# Shaping a nanobody against a Solirubrobacter receiver domain

The target is a response regulator receiver domain-containing protein from Solirubrobacter, and the sequence may represent just one domain of it.

Target sequence: MPELPSALVVDDDPVSLMLLSAWATGAGLKPATATDGLQAHRILLSGLKPAVIVTDIEMPKLDGHALIKRVRENVALSTIPVIVVSSQPPEDEHEADHWFGKGDSARVTSVLRAVAAAAG

Starting nanobody: QVQLVESGGGLVQAGGSLRLSCAASRSISKNYVMGWYRQAPGKQRELVADIFPEDVTNYADSVKGRFTIARDNAKNTAYLQMNSLKPEDTAVYYCNAKDVLTPREKLWGQGTQVTVSS

Here is the predicted structure of the unmutated complex.
Amino acid sequence: MPELPSALVVDDDPVSLMLLSAWATGAGLKPATATDGLQAHRILLSGLKPAVIVTDIEMPKLDGHALIKRVRENVALSTIPVIVVSSQPPEDEHEADHWFGKGDSARVTSVLRAVAAAAG
Amino acid sequence: QVQLVESGGGLVQAGGSLRLSCAASRSISKNYVMGWYRQAPGKQRELVADIFPEDVTNYADSVKGRFTIARDNAKNTAYLQMNSLKPEDTAVYYCNAKDVLTPREKLWGQGTQVTVSS
């Protein structure tokens, strides 16, 4: 049986992490979870090549902006789509591919389904 | 090489309607987000409406109930139906398109002026 493409889901709030994981699963992706940007970065360096990264911004140790910068600077990871899901409004200059509010399940899942279809 | 061409702007009295069109110069996939932004003099460009894959729509609070975004993939065109126009809707309206998989490579139209007189 074909293995589902992975989504790396990063949020330090356990309720948010659970919801984002459920959205990824519903879109046909296999969630891998991290509770901060540093843990997420370690997972990426361990060899996980997710089809998409879904991340919060305000997190301990390594925040979402710094995580995205690390992703973009690493040639092996630099083209992975990055979705920010945050209670903060989008900044004028950010390196995320999409930026949505925490309640915007419709647009988040629309993007996740498109990613899953392209990867599958 | 993909270009976006807006049309349908103009001068209209308050309470009137306009329909903006944004045509892409070649086929765009169903994975594209198309959207409309506007910029009034001295203000920042703001999102008005966008339409995501599977026709998931989103609207700014200031236009909900008055504006409707739609697209016709066969014509590679997005539409913004603007009803019950108000003077505060006066702005240059810009069409935007981006592939959800590579959205950093977004495209902008040249803009079309909408002026709503009181």
């Amino acid at each position: 049986m074909p293995e589902l493409p992975s989504a790396l889901v990063v949020d330090d709030d356990p309720v948010s992490l659970m919801l984002l994981s459920a959205w990824a699963t519903g879109a046909g992706l296999k969630p891998a979870t991290a509770t901060d940007g540093l843990q997420a970065h370690r997972i990426l360096l361990s060899g996980l090549k997710p089809a998409v990264i879904v991340t919060d911004i305000e997190m301990p140790k390594l925040d979402g902006h710094a995580l995205i910068k690390r992703v973009r600077e690493n040639v092996a990871l630099s083209t992975i789509p990055v979705i920010v899901v945050s209670s903060q409004p989008p900044e004028d200059e950010h390196e995320a591919d999409h930026w949505f509010g925490k309640g915007d399940s419709a647009r988040v899942t629309s993007v996740l389904r498109a990613v899953a279809a392209a990867a599958g | 090489q993909v270009q976006l061409v807006e049309s349908g702007g103009g001068l209209v009295q308050a309470g009137g309607s306009l329909r903006l069109s944004c045509a892409a110069s070649r086929s765009i996939s169903k994975n594209y987000v198309m959207g409309w932004y506007r910029q009034a003099p001295g203000k920042q460009r703001e999102l008005v409406a966008d339409i995501f894959p599977e026709d998931v729509t989103n609207y700014a609070d200031s236009v909900k109930g008055r504006f409707t975004i739609a697209r016709d993939n066969a014509k590679n065109t997005a539409y913004l139906q603007m009803n019950s126009l108000k003077p505060e809707d006066t702005a240059v309206y810009y069409c935007n398109a981006k592939d959800v998989l590579t959205p950093r490579e977004k495209l902008w139209g040249q803009g079309t002026q909408v002026t709503v007189s009181s």

The site spans a helix bearing target Arg107, Ser110, Val111, Arg113 and Ala114, a strand bearing target His98 and Phe100, and nearby loops. The nanobody meets it mainly through CDR2 and CDR3. Numbering runs sequentially along each chain, and residues belong to the nanobody unless marked as the target's.

All structures and binding changes here are computed predictions, not laboratory measurements. Each trial modifies the best design so far and is compared with it.

## 1. What does Asn31Glu do in CDR1?

Asn31Glu is predicted to leave binding about the same and is not kept. Both side chains only graze target Ala114, so the new charge finds no partner. Elsewhere, Val56 gains contact with target Ser110, without evident benefit.

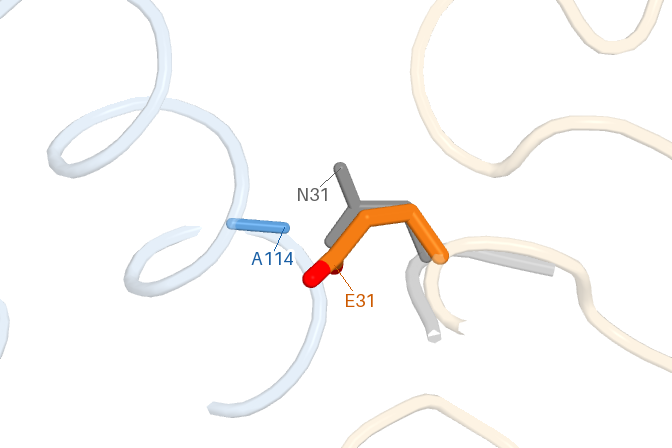
Asn31Glu is shown near target Ala114, with the old side chain gray, the new one orange and the target blue. Each close-up shows one of several predicted models, with close polar atoms joined by dashes; the text follows the consensus of the predictions, so the two can differ.

## 2. How does Lys30Val/Val100Ala fare?

Little change in binding is expected from Lys30Val/Val100Ala, so the starting design stays. Position 30 in CDR1 has no stable contact either way. In CDR3, alanine gives up valine's packing against target His98 and Val111 but retains the hydrogen bond to target His98, which comes from the backbone.

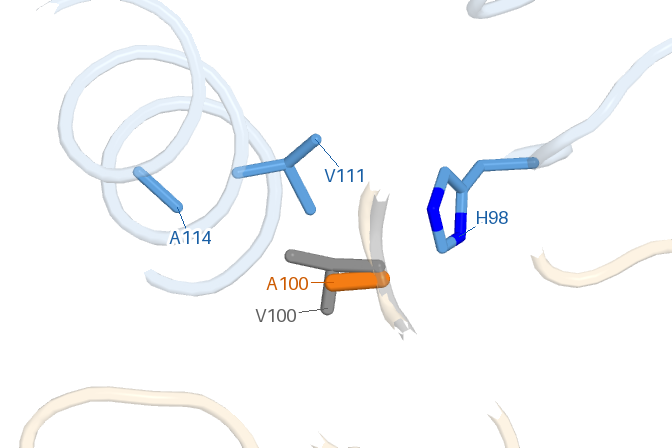
Val100Ala is shown with target His98, Val111 and Ala114.

## 3. What happens when Val56Leu lengthens a CDR2 side chain?

Val56Leu is predicted to diminish binding sharply and is dropped. Leucine still rests against target Ala106 and Arg107, but Phe52 loses target Val111, and Pro53 loses its backbone hydrogen bond to target Ser110. The longer side chain may push the loop out of position.

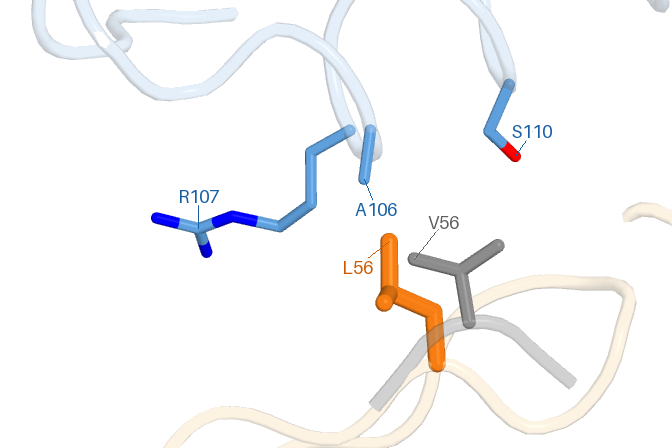
Val56Leu appears beside target Ala106, Arg107 and Ser110.

## 4. What comes of Asn31Leu/Lys98Gly?

Asn31Leu/Lys98Gly is expected to help binding, and it becomes the best design so far. Leucine settles against target Ala114, a nonpolar partner that asparagine only brushed. Position 98 in CDR3 has no lasting contact before or after, though glycine could alter how the loop bends.

Phe52 also gains target His98 and Val56 gains target Ser110, while Val100 stops packing against target His98. Neither mutation is tested alone, so the credit cannot be divided.

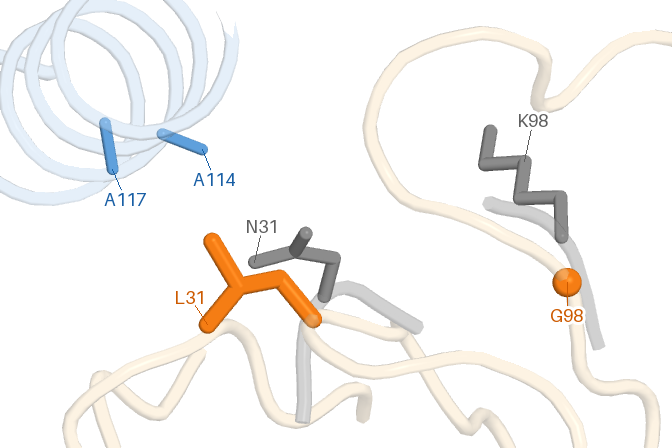
Asn31Leu/Lys98Gly is shown with target Ala114 and Ala117.

## 5. How does Val56Met/Arg104His affect binding?

Val56Met/Arg104His is expected to hurt badly and is set aside. Beforehand, Val56 nestles against target Ala106, Arg107 and Ser110, while Arg104 in CDR3 hydrogen-bonds to the backbone of target Glu95, near the like charge of target Arg72. The variant cannot be placed reliably, so its contacts are unknown. Trial 3 makes extra length at position 56 a plausible cause.

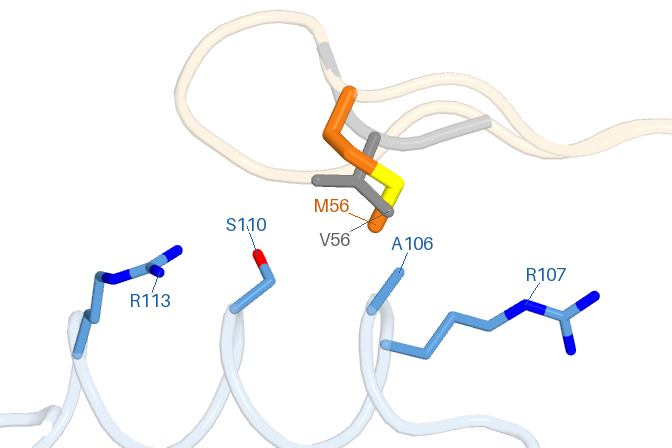
Val56Met is drawn with target Ala106, Arg107, Ser110 and Arg113.

## 6. What follows from Glu54Thr in CDR2?

Glu54Thr is predicted to diminish binding greatly, so glutamate stays. It lies against target Arg113 and forms a salt bridge with it, whereas the short, neutral threonine holds no contact. Leu31 also loses target Ala114 and Val56 loses target Ser110, suggesting that the bridge steadies the nanobody along the helix.

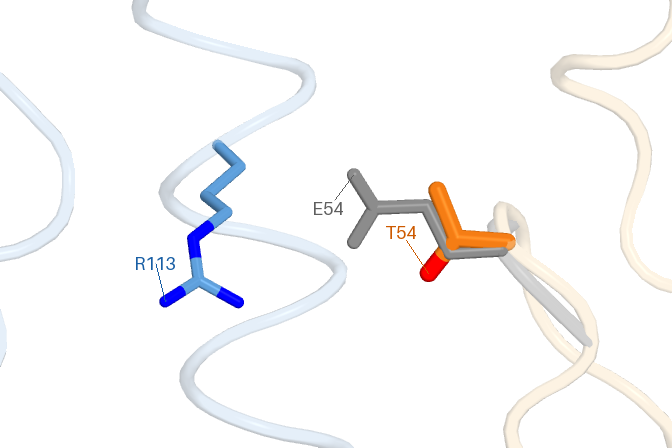
Glu54Thr appears with target Arg113.

## 7. What does Val56Leu/Val100Thr do?

Predicted binding falls steeply with Val56Leu/Val100Thr, and the pair is discarded. No dependable arrangement emerges to show what becomes of Val56's contacts on the helix or Val100's backbone bond to target His98. Val56Leu was damaging alone and may suffice to explain this, leaving the effect of the more polar threonine unknown.

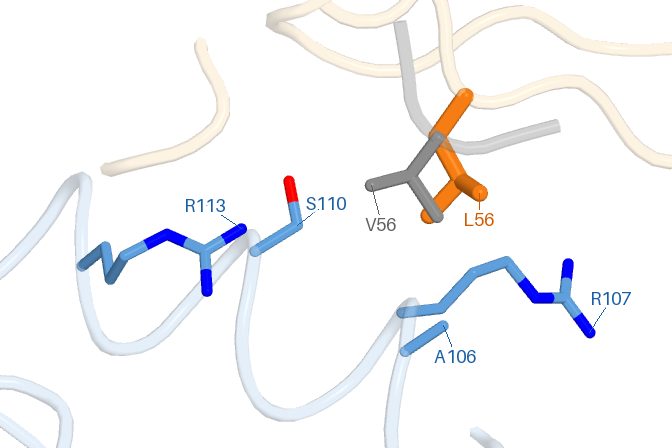
Val56Leu is shown among target Ala106, Arg107, Ser110 and Arg113.

## 8. How does Asp50Ser change things?

Asp50Ser is expected to hurt binding and is not kept. This CDR2 aspartate forms a salt bridge with target Arg107, which serine scarcely reaches. Phe52 also loses target His98. Removing the charge pair is the likeliest cause.

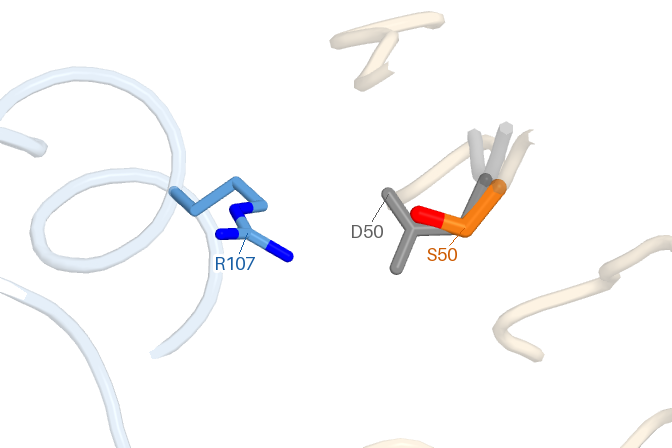
Asp50Ser is drawn beside target Arg107.

## 9. What if Val56Asp adds a charge to CDR2?

Val56Asp is predicted to diminish binding severely, and valine stays. Valine fits against target Ala106, Arg107 and Ser110, while the variant has no trustworthy placement. Despite the nearby arginine, this spot probably suits a compact nonpolar group, since partly burying a carboxylate is costly.

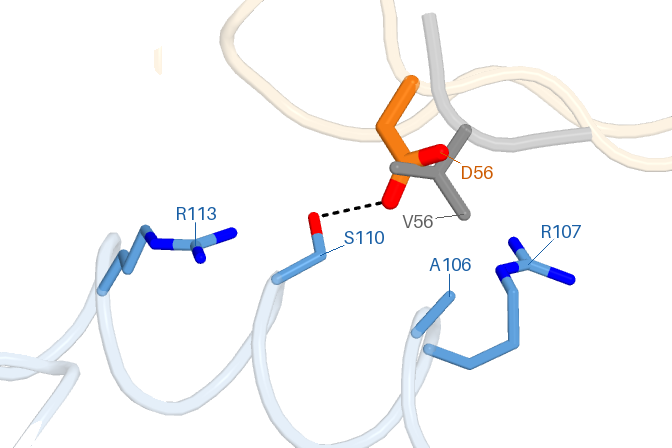
Val56Asp appears with target Ala106, Arg107, Ser110 and Arg113.

## 10. How does CDR3 respond to Pro103Ser/Arg104His?

Pro103Ser/Arg104His is expected neither to help nor to hurt, and is not carried forward. Serine trades proline's packing against target Asp97 and His98 for a backbone hydrogen bond to that aspartate. Histidine gives up arginine's bond to target Glu95 and its closeness to target Arg72, instead touching target Ala96 and making a backbone hydrogen bond to target Asp97.

The gains and losses may cancel. Histidine's acceptance here also points further toward Val56Met as the problem in trial 5.

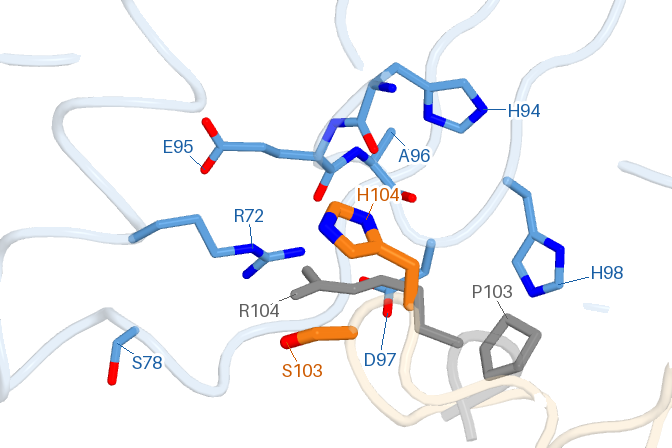
Pro103Ser/Arg104His is shown with target Arg72, Glu95, Ala96, Asp97 and His98.

## 11. What is the effect of Arg104Phe?

Arg104Phe is predicted to diminish binding, so arginine remains. Phenylalanine removes the like charge near target Arg72, but it cannot hydrogen-bond to the backbone of target Glu95 and only skims target Asp97. This polar patch seems to prefer a polar partner.

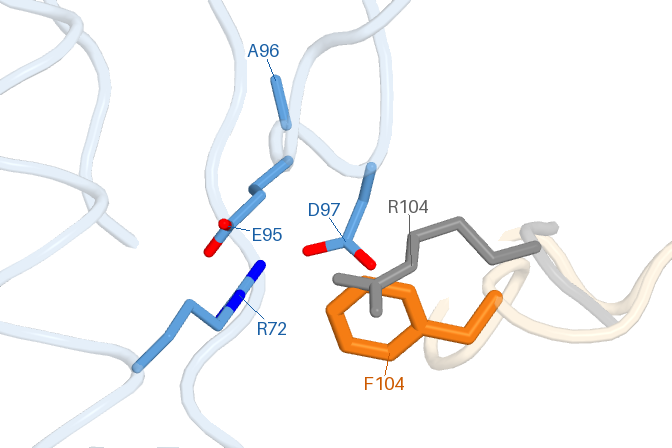
Arg104Phe is drawn with target Arg72, Glu95, Ala96 and Asp97.

## 12. What happens with Pro103Tyr?

Pro103Tyr is predicted to boost binding greatly, giving a new best design so far. Tyrosine preserves proline's packing against target Asp97 and His98 and adds a backbone hydrogen bond to that aspartate. Arg104 also gains a backbone bond to target Asp97, and Asp50 now presses against target Arg107.

Unlike proline, tyrosine has a backbone NH and allows more backbone conformations. Serine in trial 10 made the bond but lost the packing, so having both may be what counts, although that trial also changed position 104.

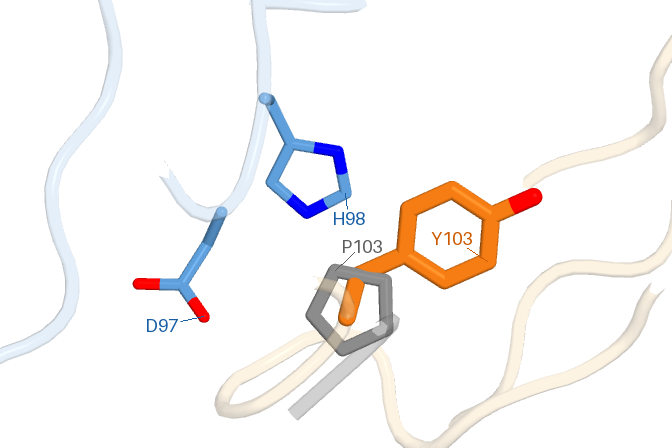
Pro103Tyr appears beside target Asp97 and His98.

## 13. How does Phe52Ile fare in CDR2?

Phe52Ile is expected to hurt binding and is dropped. The ring spans target His98, Phe100, Arg107 and Val111, whereas isoleucine reaches only target Arg107 and Ser110. Asp50, Val56 and Leu101 each lose some packing too. A broad aromatic face appears better able to bridge strand and helix.

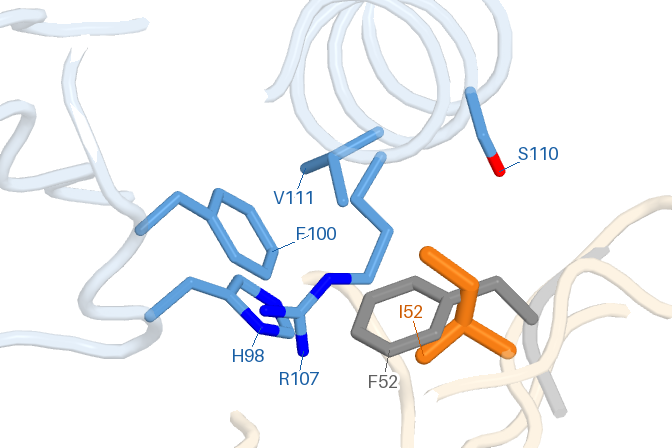
Phe52Ile is shown among target His98, Phe100, Arg107, Ser110 and Val111.

## 14. What comes of Pro53Met/Arg104Glu?

Pro53Met/Arg104Glu is expected to hurt binding severely and is discarded. In the best design so far, Pro53 makes a backbone hydrogen bond to target Ser110. Arg104 now lies against target Arg72, bonds to the backbone of target Ser78 and forms a salt bridge with target Asp97.

Glutamate might repel that aspartate, and losing proline might loosen CDR2. With no reliable placement for the variant, contacts cannot confirm either idea.

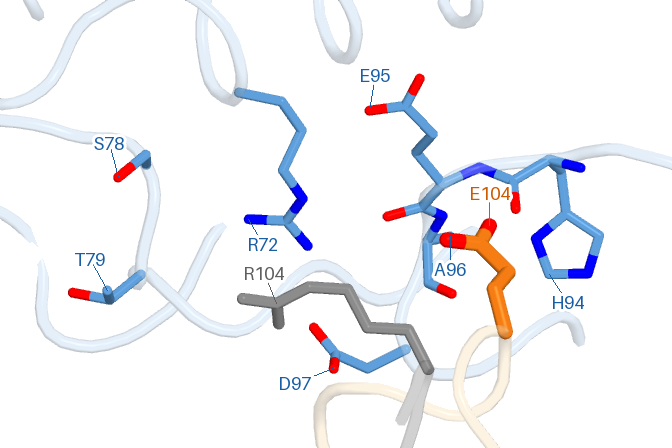
Arg104Glu is laid onto the earlier design's pose, near target Arg72, Ser78 and Asp97.

## 15. What does Leu31Phe do in CDR1?

Predicted binding holds roughly steady with Leu31Phe, so leucine stays. The larger ring keeps target Ala114 and extends to target Ala117, but Leu101 loses its own contact with target Ala114. One nonpolar contact may simply replace another.

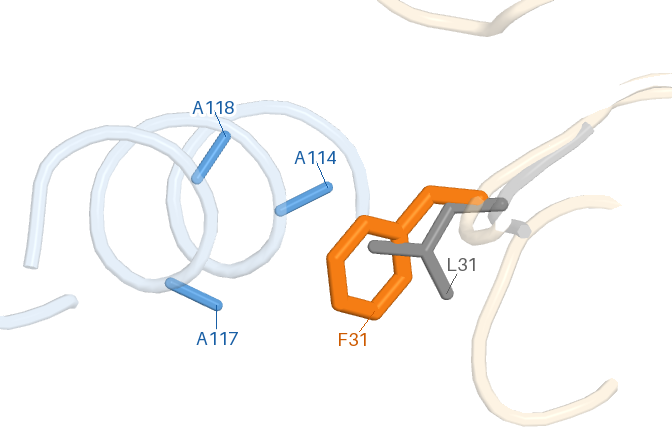
Leu31Phe is drawn with target Ala114, Ala117 and Ala118.

## 16. How does CDR2 respond to Pro53Lys/Asn58Tyr?

Pro53Lys/Asn58Tyr is predicted to diminish binding sharply and is not kept. Tyrosine leans on target Arg107 as asparagine did, but lysine loses proline's backbone bond to target Ser110 and finds no replacement. Glu54's salt bridge to target Arg113 and Val56's contact with target Ser110 vanish too. This suggests that proline shapes the loop, though the tyrosine may share the blame.

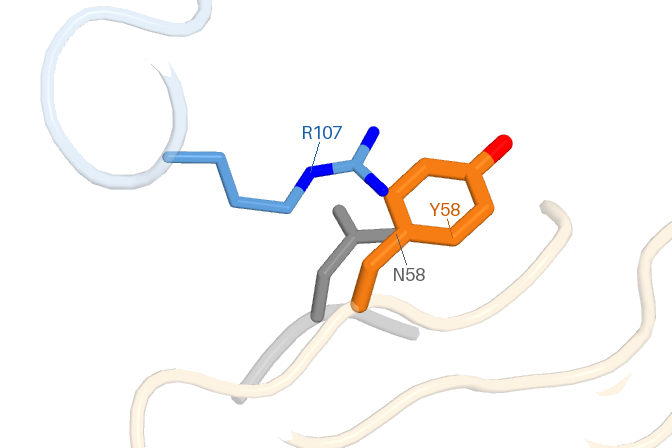
Asn58Tyr appears next to target Arg107.

## 17. What follows from Glu54Asp/Asn58Asp?

Glu54Asp/Asn58Asp is expected to hurt binding and is set aside. Asp54 keeps the charge but, being a carbon shorter, loses the salt bridge to target Arg113. Asp58 retains contact with target Arg107 and adds a salt bridge, yet sits near the like charge of target Asp104. Lost reach would agree with trial 6, though repulsion may contribute.

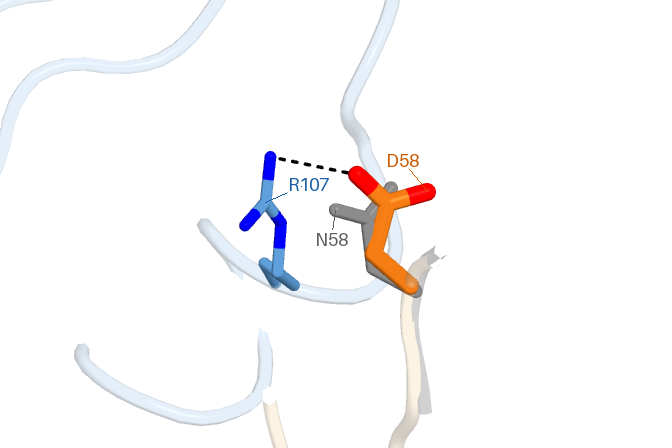
Asn58Asp is shown beside target Arg107.

## 18. What is the effect of Leu31Val/Phe52Pro?

Leu31Val/Phe52Pro greatly diminishes predicted binding and is dropped. Leu31 had covered target Ala114, and Phe52 the patch around target Phe100 and Val111, but the variant cannot be positioned with confidence. Given trial 13, losing the aromatic ring is a reasonable suspect, although neither mutation is isolated.

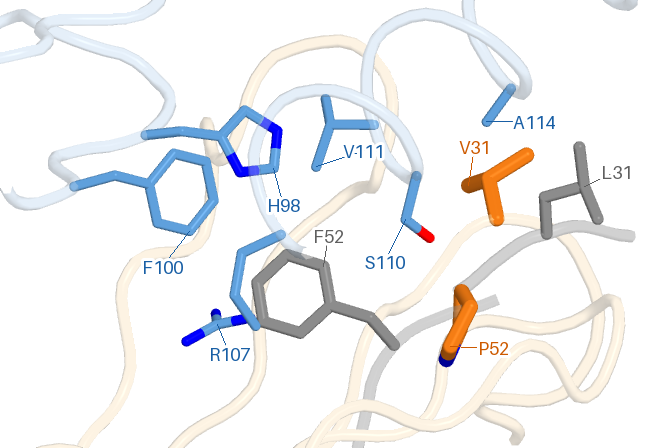
Leu31Val/Phe52Pro is drawn with target His98, Phe100, Arg107, Val111 and Ala114.

## 19. What if Phe52Tyr adds a hydroxyl?

Phe52Tyr is expected to make little difference to binding, and phenylalanine stays. Tyrosine keeps the ring's contacts with target His98, Phe100, Arg107 and Val111 and adds a hydrogen bond to that histidine. The bond may only repay the cost of taking the hydroxyl out of water.

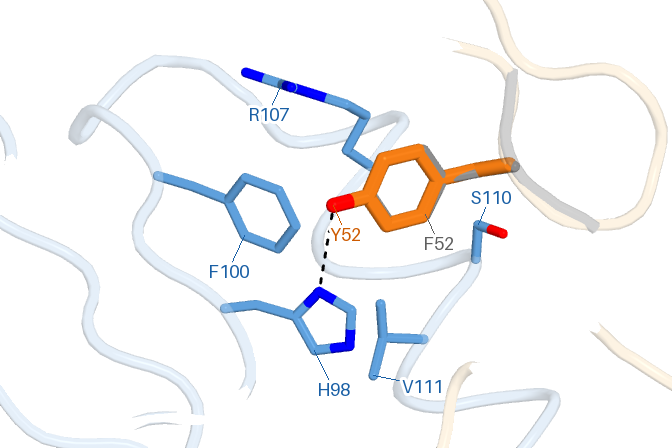
Phe52Tyr appears among target His98, Phe100, Arg107, Ser110 and Val111.

## Which design comes out best?

The design from trial 12, carrying Asn31Leu/Lys98Gly/Pro103Tyr, is predicted to bind far better than the start, and its interface is modelled with confidence.

Final sequence: QVQLVESGGGLVQAGGSLRLSCAASRSISKLYVMGWYRQAPGKQRELVADIFPEDVTNYADSVKGRFTIARDNAKNTAYLQMNSLKPEDTAVYYCNAGDVLTYREKLWGQGTQVTVSS

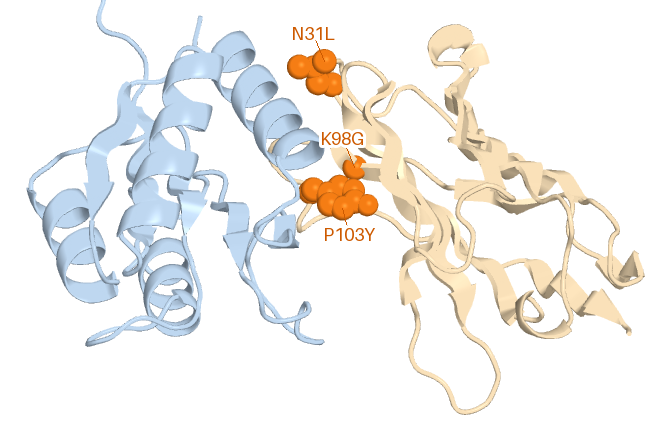
The final complex shows the target in pale blue and the nanobody in pale orange, with side chains that differ from the start as orange spheres.

## What does this target want from a binder?

The predictions favor a closely fitted CDR2. Asp50 pairs with target Arg107, and Glu54 has the length to reach target Arg113. An aromatic ring at 52, phenylalanine or tyrosine, bridges strand and helix, while compact Val56 sits against the helix. Pro53 appears worth keeping, though it is only replaced alongside other mutations.

In CDR3, they favor Tyr103, which combines packing with a backbone bond at target Asp97, and a polar residue such as arginine at 104. Val100 supplies a backbone bond to target His98, and Leu101 covers target Ala114 and Val115. In CDR1, leucine or phenylalanine at 31 suits target Ala114, at least alongside Gly98.

The predictions argue against longer or charged side chains at 56, removing the acids at 50 and 54, losing the aromatic ring at 52, and placing phenylalanine at 104. An added contact does not by itself improve predicted binding, particularly when a neighbor loses one.